Q: The target is a BFN domain-containing protein from an unclassified Candidatus Peregrinibacteria, and the binder is a 75-residue minibinder. What are the two sequences?

A: Here they are, target first.

Target sequence: MNEESQFIPVVVAALVEDQTSQSPIVILHHLQSDRILPIWIGDPEARAIALALNKVELERPLTHNLLQGIIGGMGGKLMQVVVDRLVDKTYYASIIIQRGTTTVKVDARPSDSIALGLTAGVPILVEKNIMDEAGQDNPVRSFQPEQAQPMSEMEPKDIEKLKKMLKEARQREQEGSE

Starting binder: MSKRYSRYLTSALSELIELLKEAKRLGLKIFRQFYLYRKDGETYIEAIIYVDGKEVFNRFLNEKEEVKLIEFLFQ

Predicted complex (target, then binder):
Amino acid sequence: MNEESQFIPVVVAALVEDQTSQSPIVILHHLQSDRILPIWIGDPEARAIALALNKVELERPLTHNLLQGIIGGMGGKLMQVVVDRLVDKTYYASIIIQRGTTTVKVDARPSDSIALGLTAGVPILVEKNIMDEAGQDNPVRSFQPEQAQPMSEMEPKDIEKLKKMLKEARQREQEGSE
Amino acid sequence: MSKRYSRYLTSALSELIELLKEAKRLGLKIFRQFYLYRKDGETYIEAIIYVDGKEVFNRFLNEKEEVKLIEFLFQ
């Protein structure tokens, strides 16, 4: 019974945008089973996750950096975050904090928990039953480093398509399109 | 690192961001996708940007200076 309610480790594999709704989607990936769990989130939460993925150090702490500081200031240590409930198509998570001999479990949105976990560098877990119910097999997409190049190798030609699109769009704006 | 990288990248990054700001001002839709890859113990972030459904940018982001693009994309 307890073995069937276990948590599996995941990584953030992608942060993409649903073209229909334009809503951000965070993709959680269980590497061992190659299953993914897509979670729709809001724009502010997607920003926090994107910044955490890039290890951004800002002049002012973001909310999730502040939360980490508050946890520490109150004598707690953030141990992990877990996506542990799915209720009426809404995912919930728990933030797991050790304070002395006490374990504190704080309910939170998956997006806030994921961003906090990334920022603090702690494990992100998903309850296996949630992955079984709402997960899917990872669509085949392998890393192709030869297909994408570092931004440091970007050349002026690499943005010419965008420049042309803007030139045409400016002309339409000036003409009034009538 | 990246005194040399920083000079070129700062100029190119600034130009890209200004072009994307203009795209947004002109009402063009900007979509963004980020994929995280792990190879040889390193983590890579592939960023893909579409404007009005057309791919205009596909590069790895792995330097701190590139965060300015992320900040712009999610404003």

Structures and binding effects alike are computed predictions here; nothing has been measured.

Q: Where does the starting binder sit?

A: Its strand 1 runs beside the target strand from Val11 to Glu17, and the two backbones hydrogen-bond. Binder helix 1 lies on the target's late helix, around Ile159, Leu162 and Leu166, with charged pairs along it. Binder strand 3 meets the target loop from Ala148 to Met154, and binder helix 2 reaches the target's Ala46, Ala50 and Asn54.

Q: The first round makes the edits Y5T/D52M, both in binder loops. How do they fare against the starting design, the first baseline?

A: Predicted affinity falls, so the baseline stays. Binder Tyr5 rests on the target's Ser152, while Thr5 has no lasting contact. Met52 gains contact with the target's Met165, which Asp52 hardly reaches. The smaller Thr5 may give up useful surface, but the edits are tested only as a pair.

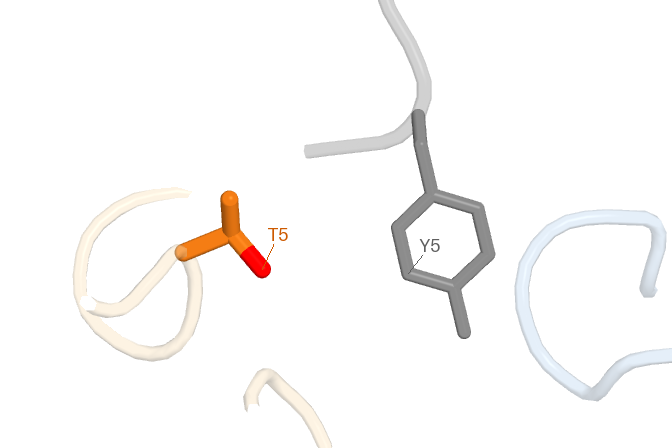
Close-up of Y5T, the old binder laid onto the new pose, with the old side chain gray and the new one orange; target residues are blue in these close-ups, though none is near enough to be drawn here. These views use one predicted model apiece and draw its polar contacts as dashes; some don't hold up in repeat predictions, and the text doesn't count them.

Q: The next round is F34L/K54E/F60L, with position 34 in strand 1 and the other two in strand 3. What happens?

A: This is a better predicted binder, and all three edits carry forward into the baseline. Leu34 keeps its backbone pairing with the target's Leu15 and adds side-chain contact with Leu15 and Ala50. Glu54 keeps touching the target's Met165 and forms a salt bridge with Lys161, where opposite charges plausibly suit each other better than Lys facing Lys. Leu60 gives up the target's Pro145 for Gln149, keeping Ala148 and its backbone bonds. The three shares of the gain can't be separated.

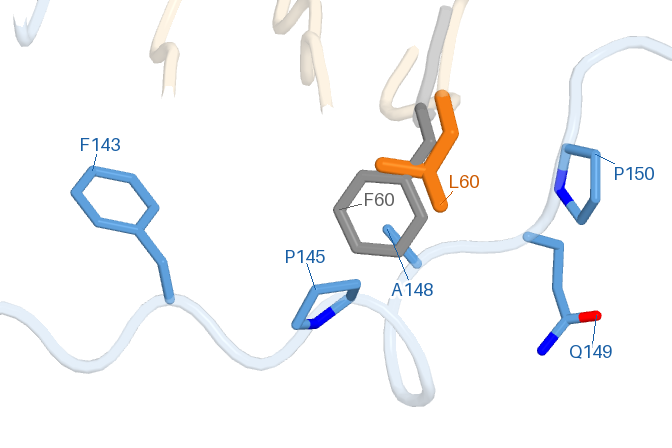
Close-up of F60L with the target's Phe143, Pro145, Ala148, Gln149 and Pro150.

Q: Now A23M in helix 1 and F31K in strand 1, A23M/F31K. What is the result?

A: Predicted affinity falls sharply, and the baseline is unchanged. Met23 gains contact with the target's Leu162, Met165 and Leu166. Lys31 keeps Glu17 but loses the Gln19 and Gln22 that Phe31 covered. Nearby, binder Leu19 loses the target's Leu166 and Leu20 loses Leu162, so the bulkier Met23 may be displacing its neighbors. The pairing leaves the blame open.

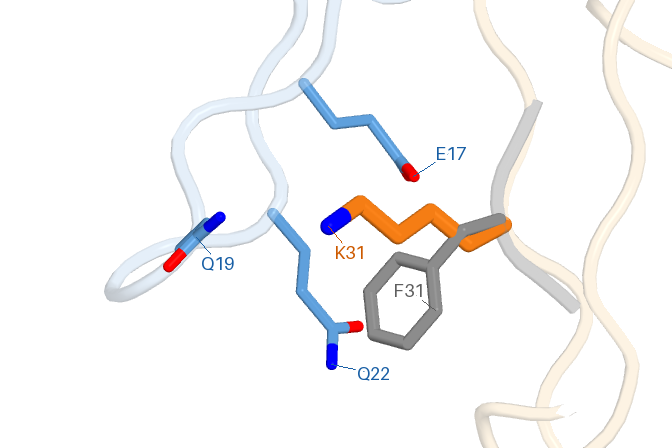
Close-up of F31K with the target's Glu17, Gln19 and Gln22.

Q: The next round pairs N58T in strand 3 with F74N near the end of helix 2. How does N58T/F74N do?

A: It is a far poorer predicted binder, and neither edit is kept. Phe74 lies against the target's Leu15, Ala46, Arg47 and Ala50; Asn58 only grazes Ala148 and Gln149. After the edits, the model can't place either residue with confidence. Swapping a large aromatic for small, polar Asn is a likely contributor, though N58T came along with it.

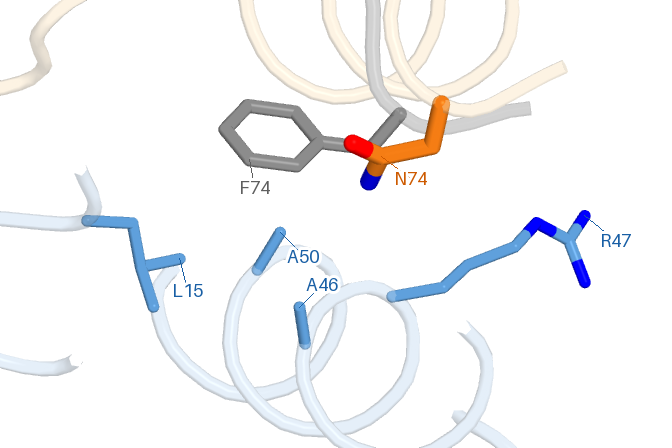
Close-up of F74N with the target's Leu15, Ala46, Arg47 and Ala50.

Q: Then come two strand 1 edits, L34F/L36F. Which way does the prediction move?

A: Downward: predicted affinity falls and both leucines stay. Phe34 keeps the target's Leu15 but loses Ala50. Phe36 touches more than Leu36 did, adding the target's Val12, Ala14 and Leu15 to Ala13 and Leu53. Binder Phe74 also loses Ala50. The extra bulk may crowd this region, since more contact at position 36 brings no predicted gain.

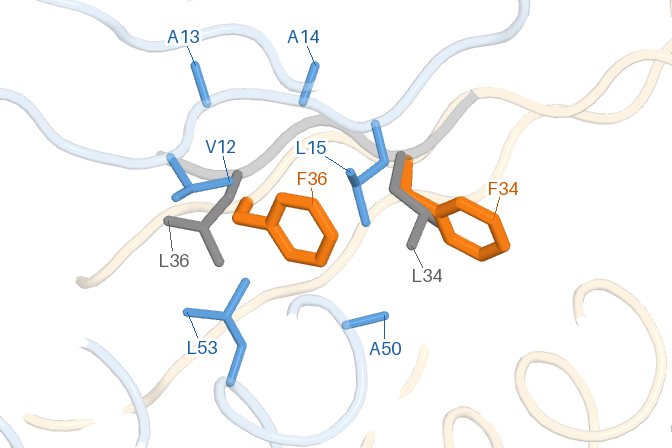
Close-up of L36F and L34F with the target's Val12, Ala13, Ala14, Leu15, Ala50 and Leu53.

Q: Next is Y5L/I30V/N62P: a loop, strand 1, and the loop after strand 3. What does it do?

A: It is a poorer predicted binder, so the baseline holds. Leu5 and Val30 make only glancing contact with the target, as Tyr5 and Ile30 did. Pro62 newly touches the target's Met151, and binder Ile70 gains Leu51, while Tyr35 loses Phe143. These small trades don't clearly explain the drop.

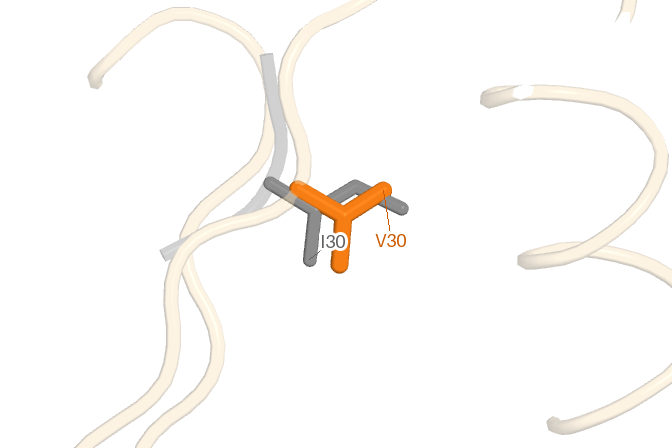
Close-up of I30V; no target residue is near enough to be drawn.

Q: The following round is A12L/L36Y, one edit in helix 1 and one in strand 1. How does it compare?

A: Predicted affinity rises, and both edits join the baseline. Ala12 has no steady contact, whereas Leu12 reaches the target's Met154, Glu155 and Ile159. Tyr36 keeps Leu36's contacts with Ala13 and Leu53 and adds a hydrogen bond to Asn54. In exchange, binder Tyr8 loses Met154 and Ile70 loses Ala50. New greasy surface at position 12 is a reasonable explanation, but the round can't divide the credit.

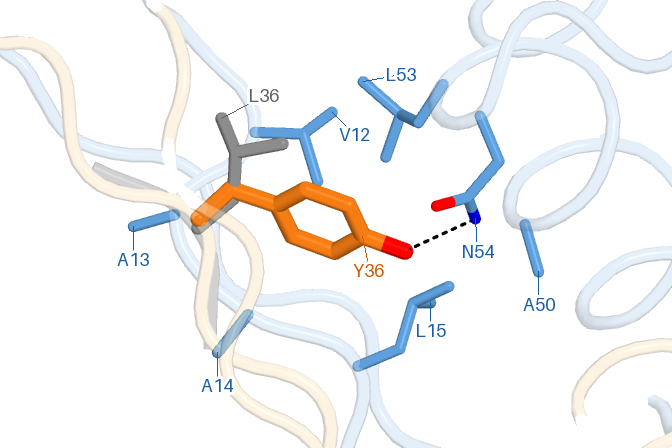
Close-up of L36Y with the target's Val12, Ala13, Ala14, Leu15, Ala50, Leu53 and Asn54.

Q: What of Y36M/L60T/I70T, spread over strand 1, strand 3 and helix 2?

A: This is a far poorer predicted binder, and the baseline stands. Met36 loses the hydrogen bond to the target's Asn54. Thr60 swaps packing on Ala148 and Gln149 for a side-chain hydrogen bond to Ala148's backbone. Thr70 touches Ala50 and hydrogen-bonds to Asn54, where Ile70 packed. Two greasy side chains becoming smaller and more polar may weaken the fit, though no single edit can be blamed.

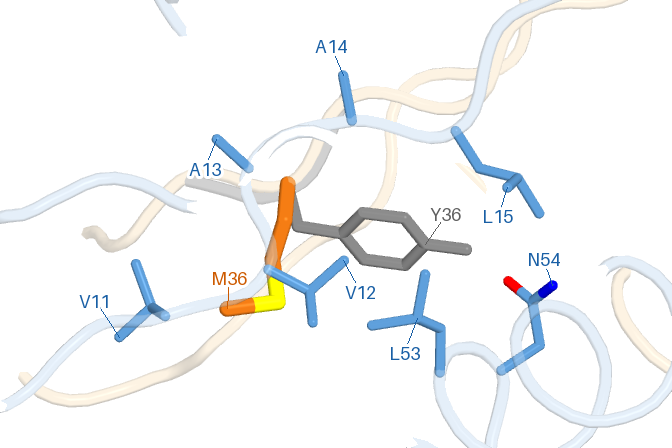
Close-up of Y36M with the target's Val11, Val12, Ala13, Ala14, Leu15, Leu53 and Asn54.

Q: The next round returns to helix 1 and strand 1 with L12K/F31W. What is predicted?

A: Predicted affinity falls, and Leu12 and Phe31 remain. Lys12 keeps the target's Met154, adding a side-chain hydrogen bond to its backbone, but loses Glu155 and Ile159. Trp31 touches Glu17 and Gln19 where Phe31 had Gln19 and Gln22. Binder Arg32 even gains a salt bridge with Asp43. A charged Lys is probably a weaker partner than Leu for the greasy Ile159, with the caveat that Trp31 changed too.

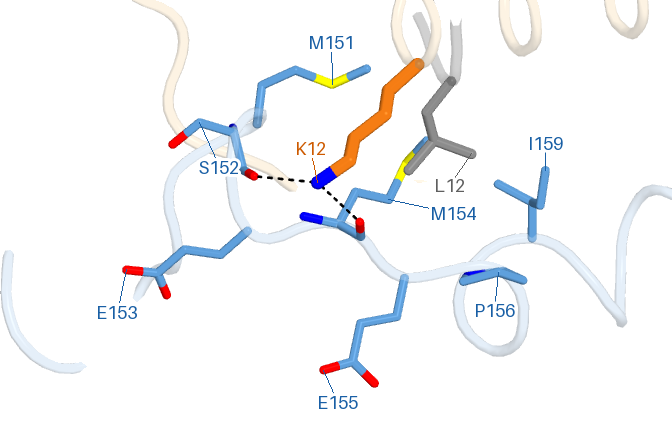
Close-up of L12K with the target's Met151, Ser152, Glu153, Met154, Glu155, Pro156 and Ile159.

Q: The same two positions change again in L12M/F31L. What now?

A: Predicted affinity is essentially level, so the baseline is kept. Met12 holds the target's Met154 and Glu155 and trades Ile159 for Pro156. Leu31 keeps Gln19 and Gln22 and adds Glu17. Both replacements are greasy like the originals, which may be why so little changes.

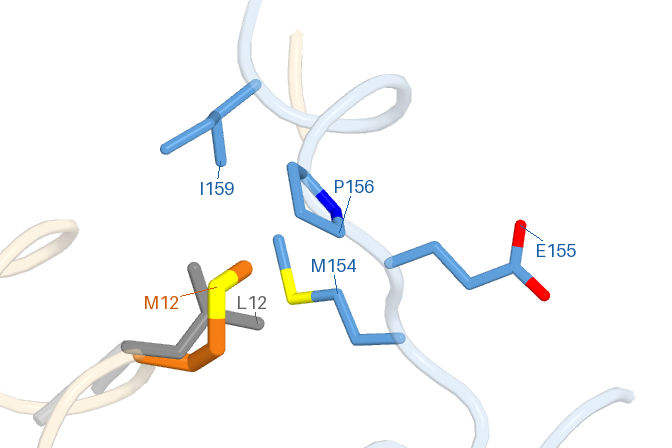
Close-up of L12M with the target's Met154, Glu155, Pro156 and Ile159.

Q: Next, L19K/I30N/Y37M, with position 19 in helix 1 and the others in strand 1. How does it fare?

A: Predicted affinity drops sharply, and none of the edits is kept. In the baseline, Leu19 sits among the target's Ile159, Leu162, Lys163 and Leu166, and Tyr37 rests on Phe143. The model gives no trustworthy position for any of the three new residues. Putting a positive charge in Leu19's greasy setting, beside the target's own Lys163, is a likely problem, but the other edits may share in it.

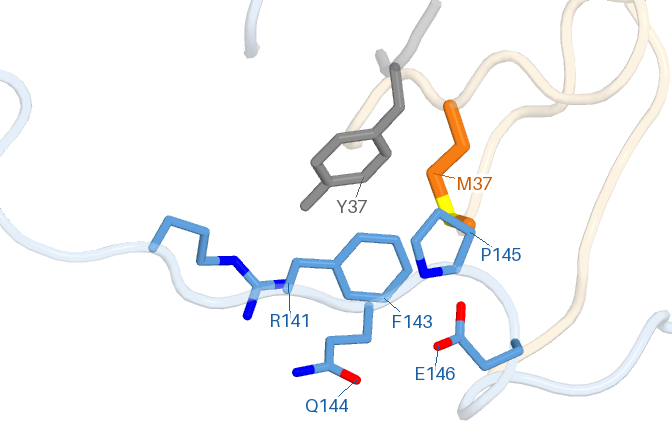
Close-up of Y37M, the variant laid onto the earlier design's pose, with the target's Arg141, Phe143, Gln144, Pro145 and Glu146.

Q: And F31I/Y35F, both in strand 1?

A: There is no real predicted change, and the baseline remains. Ile31 keeps the target's Gln22 and exchanges Gln19 for Glu17. Phe35 touches the same Ala14 and Val16 as Tyr35. The hydroxyl that Phe lacks makes no listed bond to the target in the baseline, which fits the flat result.

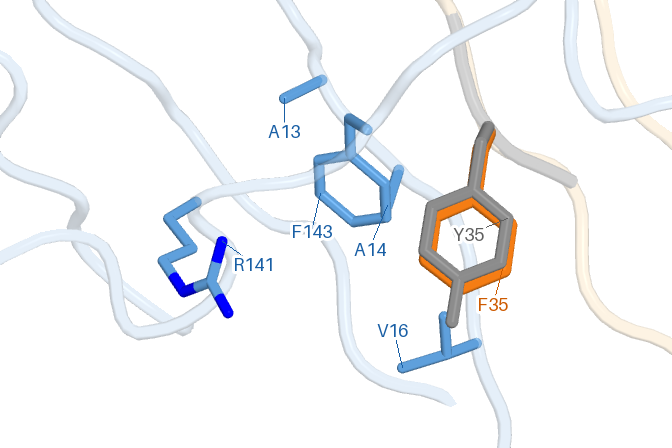
Close-up of Y35F with the target's Ala13, Ala14, Val16, Arg141 and Phe143.

Q: The next round alters neighbors in strand 1, Y36L/Y37V. What comes of it?

A: The prediction barely moves, and both tyrosines stay. Leu36 restores the starting residue, losing the target's Leu53 and the hydrogen bond to Asn54 while keeping Ala13. Val37 swaps Phe143 for Pro145. Binder Leu34 regains Ala50 and Glu46 gains Pro145, which may offset the losses. Tyr36's hydrogen bond therefore doesn't look indispensable.

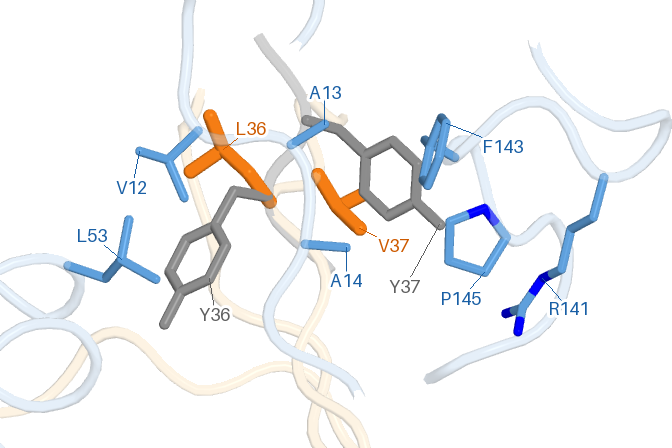
Close-up of Y36L and Y37V with the target's Val12, Ala13, Ala14, Leu53, Arg141, Phe143 and Pro145.

Q: Then F31K/Y36F/V67K, two edits in strand 1 and one in helix 2. What is the outcome?

A: Predicted affinity is about the same, and the baseline doesn't change. Lys31 touches only the target's Glu17. Phe36 loses the hydrogen bond to Asn54 but spreads over Val12, Ala13, Ala14, Leu15 and Leu53. Lys67 leaves Val56 for Asn54, which its backbone also hydrogen-bonds. Gains and losses may balance, and Lys31 is evidently tolerable in this company.

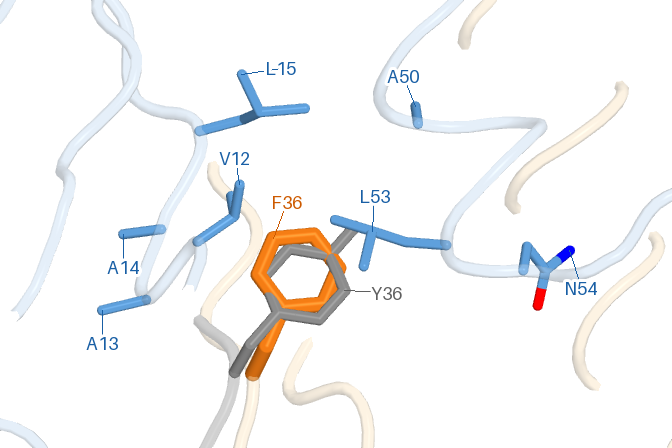
Close-up of Y36F with the target's Val12, Ala13, Ala14, Leu15, Ala50, Leu53 and Asn54.

Q: The next round is L26Q/E46Y/R59Q, in helix 1, strand 2 and strand 3. How does it do?

A: It is a far poorer predicted binder, and all three edits are dropped. Gln26 only skims the target helix where Leu26 packed on Ala169, Arg170 and Glu173. Tyr46 gains Phe143 but loses the salt bridge with Arg141. Gln59 keeps Gln149 and Met151 but loses Pro150, Met154 and the salt bridge with Asp158. Uncharged replacements can't keep those two salt bridges, a plausible part of the predicted loss.

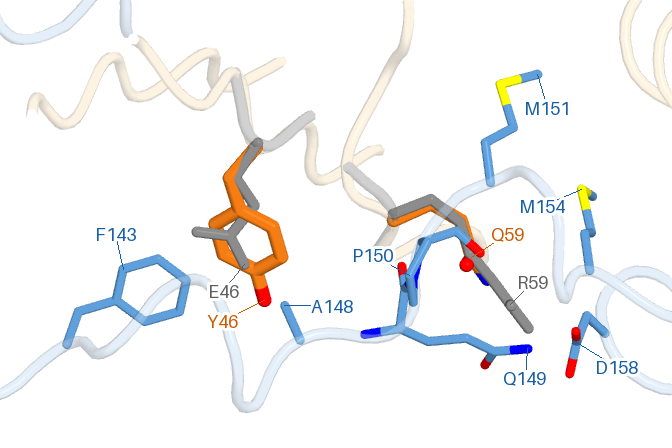
Close-up of R59Q and E46Y with the target's Phe143, Ala148, Gln149, Pro150, Met151, Met154 and Asp158.

Q: Now L19V in helix 1 with Y36W in strand 1, L19V/Y36W. What is predicted?

A: Predicted affinity falls, leaving the baseline as it was. Val19 holds the target's Leu162, Lys163 and Leu166 but no longer reaches Ile159. Trp36 loses Ala13 side-chain packing and the Asn54 hydrogen bond, while spreading over Val12, Ala14, Leu15, Ala50 and Leu53. The shorter Val19 may cover too little, though Trp36 could equally be at fault.

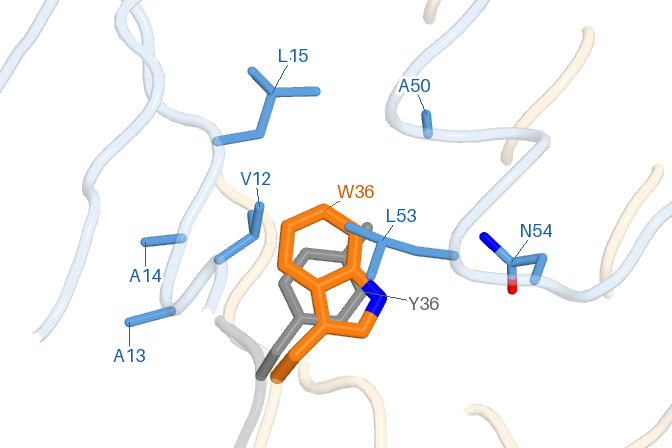
Close-up of Y36W with the target's Val12, Ala13, Ala14, Leu15, Ala50, Leu53 and Asn54.

Q: What about L28I/E54V/F57Y, one loop edit and two in strand 3?

A: Predicted affinity falls steeply, and the baseline stays put. Ile28 merely brushes the target's Ala169, which Leu28 packed against. Val54 keeps Met165 but can't form the salt bridge with Lys161. Tyr57 touches the same Met151 and Met154 as Phe57. Losing the charge pair is a sensible partial reason, yet the contacts don't fully account for so large a drop.

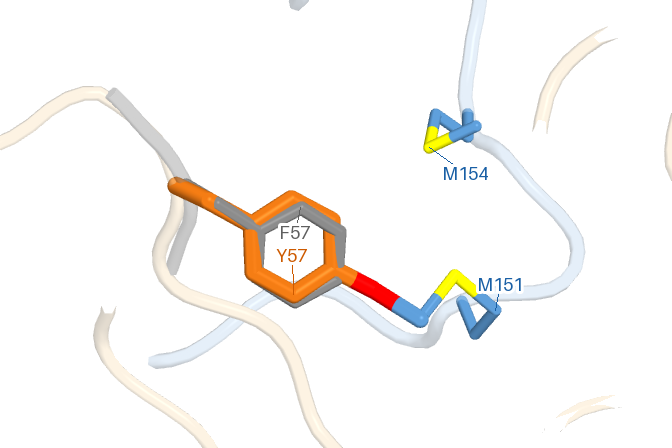
Close-up of F57Y with the target's Met151 and Met154.

Q: And Y37I/R59T, in strands 1 and 3?

A: This is a poorer predicted binder, and neither edit is adopted. Ile37 exchanges the target's Phe143 for Pro145. Thr59 hydrogen-bonds through its side chain to the backbones of Gln149 and Met151, but packs only on Met151 and loses the salt bridge with Asp158. Thr is shorter and uncharged, so it probably replaces Arg59 poorly, although Ile37 was tested alongside it.

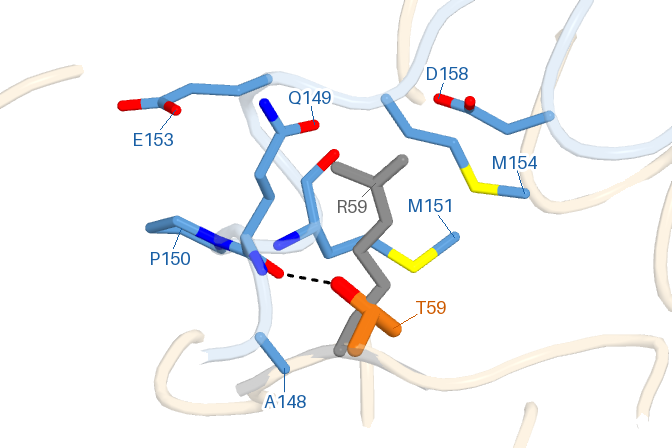
Close-up of R59T with the target's Ala148, Gln149, Pro150, Met151, Glu153, Met154 and Asp158.

Q: Which design is best overall?

A: It is the baseline set by A12L/L36Y, which also carries F34L/K54E/F60L. It is a far better predicted binder than the starting design.

Best design: MSKRYSRYLTSLLSELIELLKEAKRLGLKIFRQLYYYRKDGETYIEAIIYVDGEEVFNRLLNEKEEVKLIEFLFQ

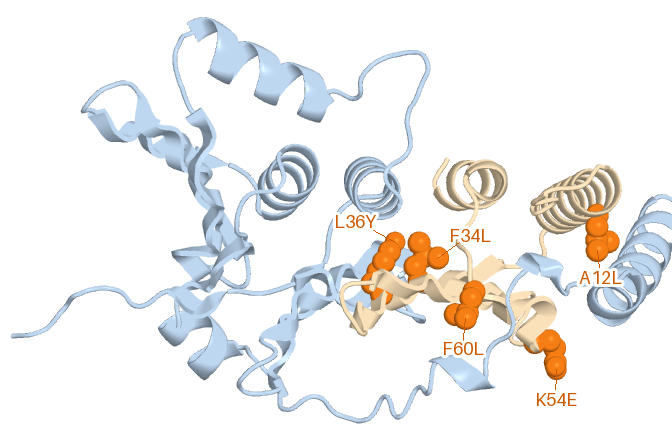
The whole final complex, target pale blue and binder pale orange, with the side chains that differ from the start shown as orange spheres.

Q: So what does this target want from a binder?

A: The predictions favor a greasy face on helix 1. Leu12 and Leu19 cover the target's Met154, Ile159, Leu162 and Leu166; Met appears acceptable at 12, while Lys at either position came with a predicted loss. Leu26 belongs to the same face, and replacing it with polar Gln was part of a sharp drop.

Charge seems to matter at the edges. Glu54 pairs with the target's Lys161, Arg59 with Asp158 and Glu46 with Arg141, and every round that removed one of these charges was predicted worse, always with other edits present.

In strand 3, position 60 favors Leu over Thr, and Leu also arrived with a gain when it replaced Phe. On helix 2, a large aromatic at 74 looks preferable to Asn. Strand 1 is more forgiving: position 36 accepts Tyr, Phe or Leu in some combinations, position 35 accepts Phe, and position 31 tolerates several side chains without any clear gain.

What to avoid, then, is polar or charged replacement of the greasy contacts, loss of the matched charges, and the assumption that more contact means tighter predicted binding. Because every round combined edits, these remain leanings, and single changes would be needed to separate them.